# Nanobody design against the transcriptional regulator TrmB from Halobacteria

Target sequence (possibly a single domain of TrmB): MGTPPSTAETFECPSCGNLGFGRGEIVCCDRPMERVADTDVGVTQPELDDVMRSVFGMSETELDICLCVMEGGEQTVSELAEQVEYDRSVVSRHLNHLAELGVVDKHRRLLKEGGQVYIYAPNDPDAVRHTLAGAFVTWAREALSLIDSLSREKTEAMVDRETEDAQWRIYQE

Starting nanobody, numbered sequentially along the chain: QVQLQESGGGLVQAGGSLRLSCAASGSVSLIYAITWYRQAPGKQREWVATMDFLFFINYASSVEGRFTLSRDNAKNTVYLQMNSLKPEDTAVYYCNLRKRKTDYWGQGTQVTVSS

Computed backbone of the complex, before any changes:
């Protein structure tokens, strides 16, 4: 059984070695990057739950609430709380986070007898997809920075211990 | 406890069209994704198209532009409109419904495209 393939591809610049990820053509060093296969290192296949939790901080409870809004459309906190059988405060907190992520739209509705209630509805799907993809890219950039830091620190430590190797660089503090 | 029933398969000539349906019944809520797969004799099951919970639709490159996935929420039914069919599209088509940690499968519907 195959998993759904990604629509994006990985690219590498033949001149500088930069890696890129996306659809269509990517240009680097005034030339198109070359399509490359995914890394040979075994990578765990991502699952939706894990991605949402790790990248967006979205718990299983929050994902359930999200799905309920997507299925049911415009709803108040009270209506959602009844459907998902969680306390109103729990539902409200998760809806505010979903609104911050741009997944749901939060707006006011004036009541006939006065007062206001907040309505939550699915945001435009194209806008949601764009926002989530951008957030993932930001997360990935931060993750790469962590990996680069580890590799640099390890390399500097080895140079200090093996000073005879002319191939090692010595970094100034 | 979800049951899926595919329908709409059959025999069609190359260049023709078919619309497959996947009707869901039972506890049909909190759906993460709905996916169509297909399997030709002697081959591995192949991904065709997925609609996620944000209603984004992704297609396999072999069918993009020819197949269209859509959903009727009132009927709890997903459709796969297949146009410009080719003999290579001949397969049993399966509907998959993903909930939190559980996959549900239909029994499949045969699509045969003749030259």
């Amino acid at each position: 059984m195959g998993t759904p393939p990604s629509t994006a591809e990985t690219f590498e610049c033949p001149s500088c070695g930069n890696l890129g990820f996306g659809r269509g053509e990517i240009v680097c060093c005034d030339r198109p990057m070359e399509r490359v296969a995914d890394t040979d290192v075994g990578v765990t296949q991502p699952e939706l739950d894990d991605v949402m939790r790790s990248v967006f901080g979205m718990s299983e409870t929050e994902l359930d609430i999200c799905l309920c809004v997507m299925e049911g459309g415009e709803q108040t906190v009270s209506e959602l709380a009844e459907q998902v059988e969680y306390d109103r405060s729990v539902v409200s907190r998760h809806l505010n986070h979903l609104a911050e992520l741009g997944v749901v739209d939060k707006h006011r509705r004036l009541l006939k007898e006065g007062g206001q209630v907040y309505i939550y509805a699915p945001n435009d799907p194209d806008a949601v997809r764009h926002t989530l993809a951008g957030a993932f890219v930001t997360w990935a950039r931060e993750a790469l920075s962590l990996i680069d830091s580890l590799s640099r620190e390890k390399t500097e430590a080895m140079v200090d211990r093996e000073t005879e190797d002319a191939q090692w660089r010595i970094y100034q503090e | 406890q979800v049951q899926l029933q595919e329908s709409g398969g059959g025999l069609v000539q190359a260049g023709g069209s078919l619309r497959l349906s996947c009707a869901a019944s039972g506890s049909v809520s909190l759906i993460y994704a709905i996916t169509w797969y297909r399997q030709a004799p002697g081959k591995q099951r192949e991904w065709v198209a997925t609609m996620d919970f944000l209603f984004f639709i992704n297609y396999a490159s072999s069918v993009e532009g020819r197949f269209t996935l859509s959903r009727d929420n009132a009927k709890n039914t997903v459709y796969l409109q297949m146009n410009s069919l080719k003999p290579e599209d001949t397969a049993v088509y399966y509907c998959n419904l993903r909930k939190r940690k559980t996959d549900y499968w239909g029994q499949g519907t045969q699509v045969t495209v003749s030259s």

All structures and binding outcomes here are computed predictions, and none came from an experiment.

## The CDR2 loop

The nanobody swap p.Phe56Asp was predicted to diminish binding greatly compared with the starting sequence, which served as the first working design. In CDR2, Phe56 had rested against Pro125, Val128 and Arg129 on a target helix. With aspartate, the complex could no longer be modelled reliably. A carboxylate might seem a natural partner for the target's arginine, but this patch probably needed a broad, nonpolar face more than it needed an opposite charge.

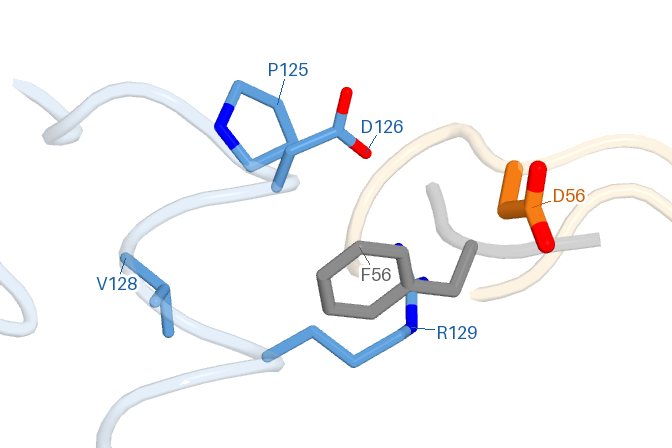
The p.Phe56Asp swap beside target residues Pro125, Asp126, Val128 and Arg129, with the old side chain in gray, the new one in orange and the target's residues in blue. Throughout, dashed lines are the polar contacts of just the one model drawn; the discussion ignores those that don't recur across predictions.

For p.Leu54Pro, also in CDR2, predicted binding was far weaker. Leu54 had lain against the target's Met70, a pairing of flexible hydrophobic side chains, and the mutant had no dependable placement on the target. Proline has a shorter reach and restricts the backbone, so it may have both given up the methionine contact and distorted the loop.

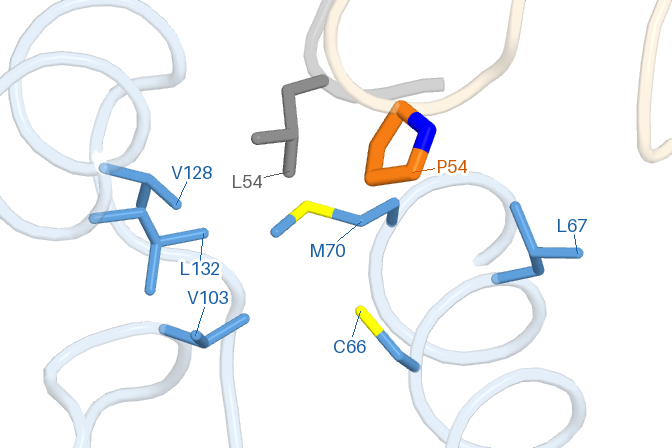
Position 54 with p.Leu54Pro, shown with target residues Cys66, Leu67, Met70, Val103, Val128 and Leu132.

The p.Leu54Val mutant was expected to be a weaker binder than the working design. Valine kept the hydrophobic character of the leucine that had touched target Met70, yet the model could not settle on a binding position. Being one carbon shorter and branched next to the backbone, valine may have been unable to reach the same surface.

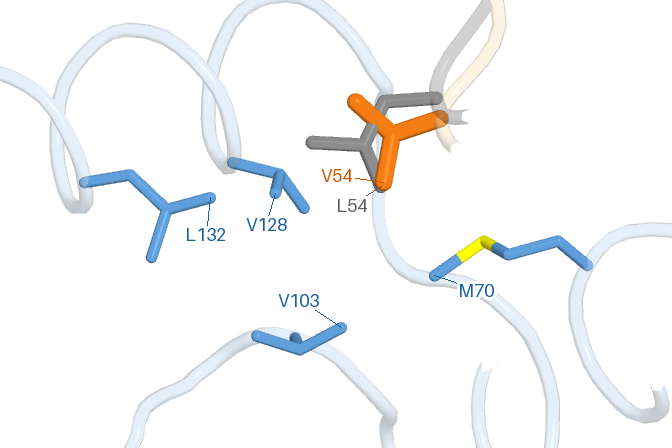
The p.Leu54Val swap near the target's Met70, Val103, Val128 and Leu132.

At the neighboring CDR2 position, p.Phe55Tyr left predicted binding essentially unchanged. Tyrosine leaned on the target's Met70 just as phenylalanine had, and its hydroxyl found no new partner. The site apparently had room for a polar tip without rewarding this one, and Phe55 stayed in the working design.

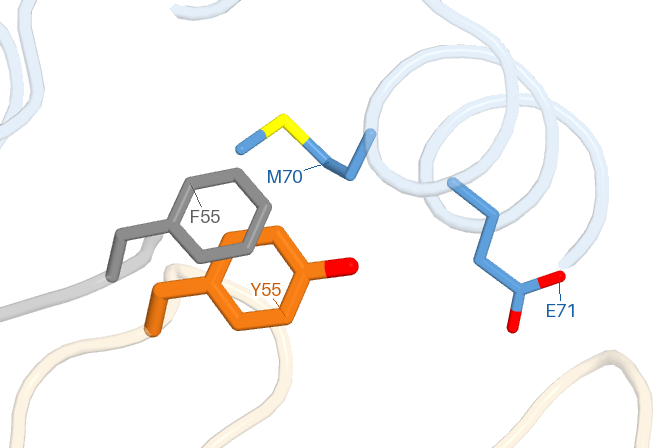
A close view of p.Phe55Tyr with target residues Met70 and Glu71.

Predicted binding was weaker with p.Leu54Phe. The leucine contact with target Met70 gave way to an arrangement too uncertain to interpret. Since valine had also fallen short, hydrophobicity alone did not seem sufficient here, and a rigid, flat ring may have fitted poorly in a space that suited leucine.

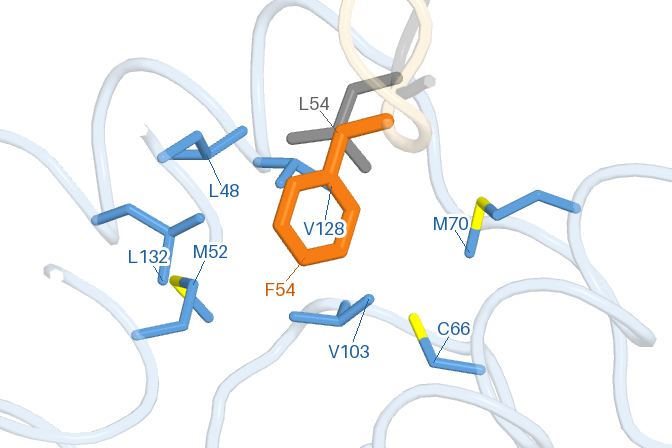
The p.Leu54Phe swap among target residues Leu48, Met52, Cys66, Met70, Val103, Val128 and Leu132.

The swap p.Phe56Gly was predicted to diminish binding. It removed the whole side chain that had covered the target's Pro125, Val128 and Arg129, and no trustworthy complex emerged. The penalty was smaller than for aspartate, which suggested that losing the ring was costly and that placing a negative charge there cost more still.

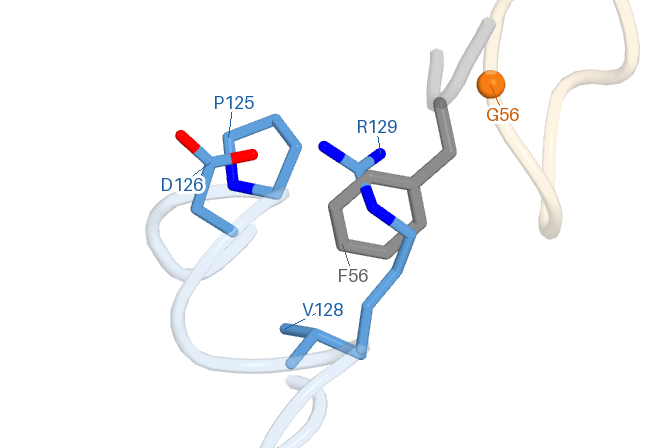
Position 56 with p.Phe56Gly, alongside the target's Pro125, Asp126, Val128 and Arg129.

With p.Phe56Tyr, predicted binding was stronger. The phenylalanine had spread across target Pro125, Val128 and Arg129, whereas the tyrosine packed against Arg129 alone, and the nanobody's Asp52 gained a salt bridge to that same arginine. Aromatic rings pair well with arginine side chains, and a small adjustment around the ring may have allowed the new charge pair to form. This mutant became the working design.

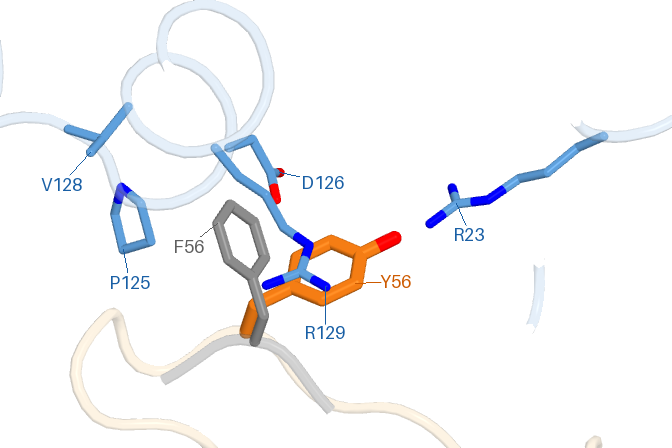
The p.Phe56Tyr swap with target residues Arg23, Pro125, Asp126, Val128 and Arg129.

## CDR2 and CDR3 around the target's helices

The double swap p.Phe53Ile/p.Asp103Tyr was predicted to boost binding over the Tyr56 design. In CDR2, Phe53 had been touching the target's Leu48 and Leu67, and isoleucine kept these while also reaching Asp49 and Leu63. In CDR3, Asp103 had made no lasting contact, and its replacement only grazed target Glu47.

The nanobody also shifted on the target. Its Tyr32 gained a hydrogen bond to target Asp64, and its Asp52 and Leu54 moved against target Leu48. Meanwhile Tyr32 let go of Leu48, and the nanobody's Trp47 lost touch with the target's Pro4 and Pro5. A compact aliphatic side chain may have nestled better among the leucines, and removing an aspartate may have eased repulsion from an acidic surface. Neither swap was tested alone, so the credit could not be divided, and both entered the working design.

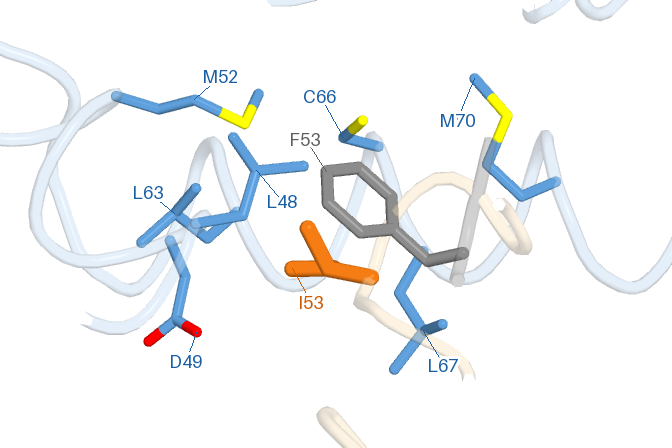
The p.Phe53Ile swap of the double mutant, with target residues Leu48, Asp49, Met52, Leu63, Cys66, Leu67 and Met70.

On this background, p.Leu54Phe was expected to give a much weaker binder. Leu54 now sat against the target's Leu48 and Met52 as well as Met70, and with phenylalanine the docking again became unreliable. The drop was larger than when the same swap was made in the starting sequence, perhaps because a more enclosed site left even less room for a ring.

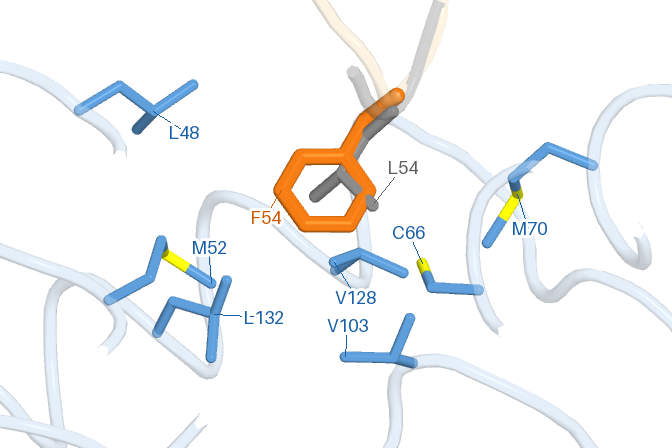
The p.Leu54Phe swap in the Ile53 background, surrounded by target residues including Leu48, Met52 and Met70.

Predicted binding became far weaker with p.Tyr56Gln. The tyrosine had lain against target Arg129, and the glutamine mutant yielded no credible binding mode. Glutamine can form hydrogen bonds but has no aromatic face. Taken with the aspartate and glycine mutants, this pointed to the ring as the feature that mattered at position 56.

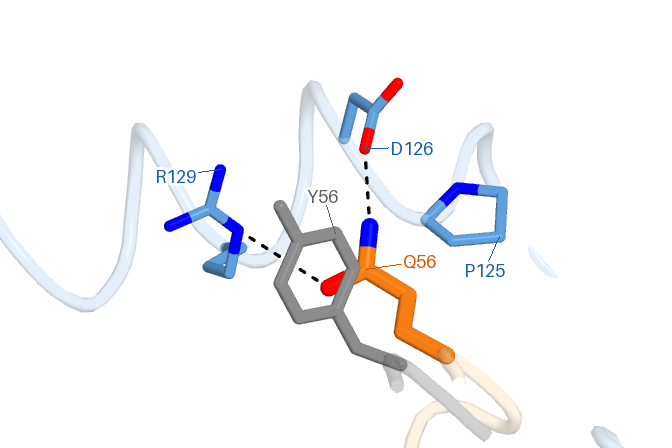
A close view of p.Tyr56Gln beside the target's Pro125, Asp126 and Arg129.

The p.Phe55Arg mutant was expected to be a stronger binder. In the working design, Phe55 had touched both Met70 and Glu71 of the target. Arginine gave up the methionine but stayed against Glu71 and formed a salt bridge with it. Complementing that charge was probably worth more than the hydrophobic contact, which would also explain why the neutral tyrosine had brought no benefit earlier. Arg55 was carried forward along with Ile53, Tyr56 and Tyr103.

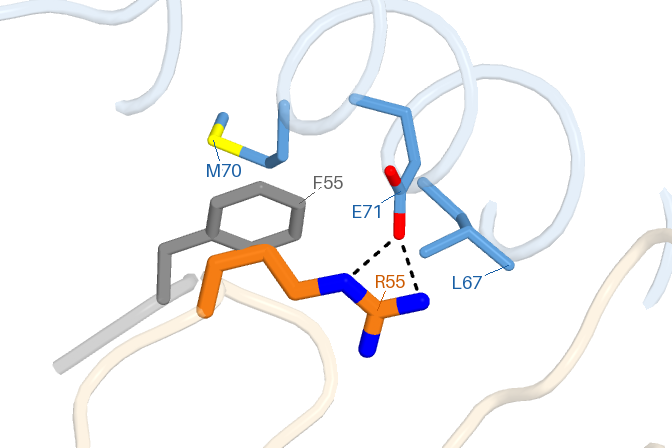
The p.Phe55Arg swap next to target residues Leu67, Met70 and Glu71.

## Across the CDR loops

In CDR1, p.Ile34Val made no appreciable difference to predicted binding. Neither isoleucine nor valine was in steady contact with the target, so trimming one carbon presumably left the binding surface as it was. The working design retained Ile34.

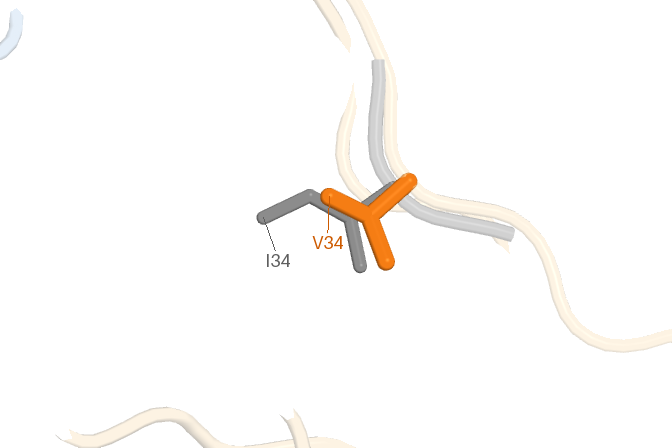
The p.Ile34Val swap, with no target residue close enough to be drawn.

Predicted binding also stayed about level for p.Ile34Val/p.Arg98Lys. Val34 again stood clear of the target. In CDR3, Arg98 had packed against target Glu47 and formed salt bridges with Glu47 and Asp49. Lysine preserved these, pressed against Asp49 and added a bridge to Asp50. Elsewhere, the nanobody's Asn73 gained a hydrogen bond to target Glu71, and its Tyr103 settled against Glu47.

The extra contacts did not translate into a predicted gain, for reasons the model left unclear. Because the valine swap had been neutral alone, either positively charged residue seemed able to serve this acidic stretch. Neither swap was kept.

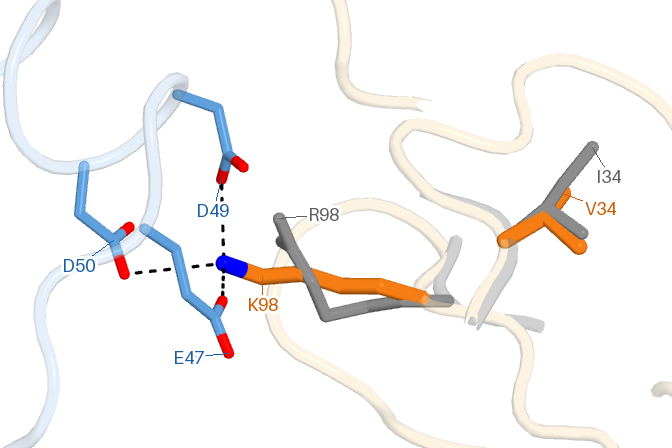
The p.Ile34Val/p.Arg98Lys mutant, shown with the target's Glu47, Asp49 and Asp50.

The reversion p.Tyr56Phe was expected to bind about as well as the working design. Tyr56 had by now been resting on target Pro125 and Arg129, and phenylalanine kept both while adding Val128. The earlier advantage of tyrosine therefore appeared to depend on the rest of the interface, with the ring doing most of the work in this setting. Tyr56 remained in place.

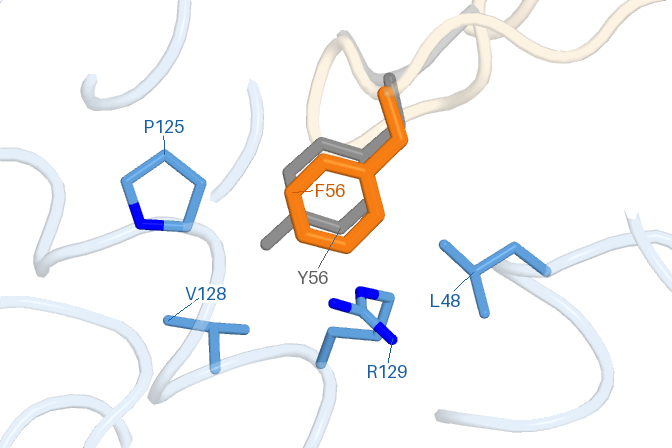
The p.Tyr56Phe swap with target residues Leu48, Pro125, Val128 and Arg129.

The CDR1 swap p.Tyr32Gly was predicted to diminish binding sharply. Tyr32 had packed against the target's Asp49, Leu63 and Leu67, while hydrogen bonding to the backbone of Glu60 and Asp64 and to the Asp64 side chain. Without it, the nanobody could not be placed with any certainty. Tyrosine likely suited this mixed surface by offering a ring to the leucines and a hydroxyl to the polar groups, although the flexibility of glycine may have added to the loss. The swap was not retained.

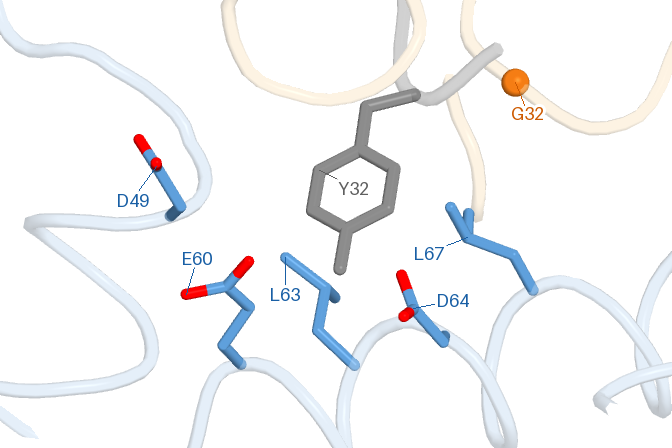
The p.Tyr32Gly swap beside the target's Asp49, Glu60, Leu63, Asp64 and Leu67.

## The whole interface

The best design overall was p.Phe53Ile/p.Phe55Arg/p.Phe56Tyr/p.Asp103Tyr. Its predicted binding was far stronger than that of the starting nanobody, and its interface was modelled with confidence.

Final sequence: QVQLQESGGGLVQAGGSLRLSCAASGSVSLIYAITWYRQAPGKQREWVATMDILRYINYASSVEGRFTLSRDNAKNTVYLQMNSLKPEDTAVYYCNLRKRKTYYWGQGTQVTVSS

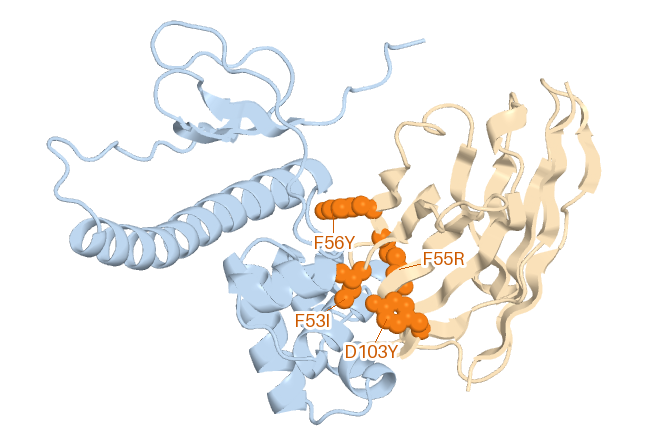
The whole final complex, with the target in pale blue, the nanobody in pale orange and the side chains that differ from the start as orange spheres.

The predictions favored a close hydrophobic fit to the target's Leu48, Met52, Leu63, Leu67 and Met70, supplied by nanobody Leu30, Tyr32, Ile53 and Leu54. Leucine outperformed every alternative tried at 54, and Tyr32 combined packing with hydrogen bonds. Isoleucine at 53 was supported only together with Tyr103, which made no steady contact in the final model. Position 56 called for an aromatic ring, tyrosine or phenylalanine, against target Pro125 and Arg129.

Around this core, the predictions favored positive side chains facing the target's acidic residues. Nanobody Arg55 and the framework residue Arg71 both paired with target Glu71. Position 98 met target Glu47 and Asp49 and accepted arginine or lysine, while Arg100 paired with target Glu60 and Asp64. Leu30, Arg71 and Arg100 were never swapped, so their value rested on modelled contacts alone.

The changes to avoid, by these predictions, were proline, valine or phenylalanine at nanobody position 54, aspartate, glycine or glutamine at 56, and glycine at 32. The modelled target favored a binder that kept these well-fitted hydrophobic and aromatic side chains and surrounded them with complementary positive charge.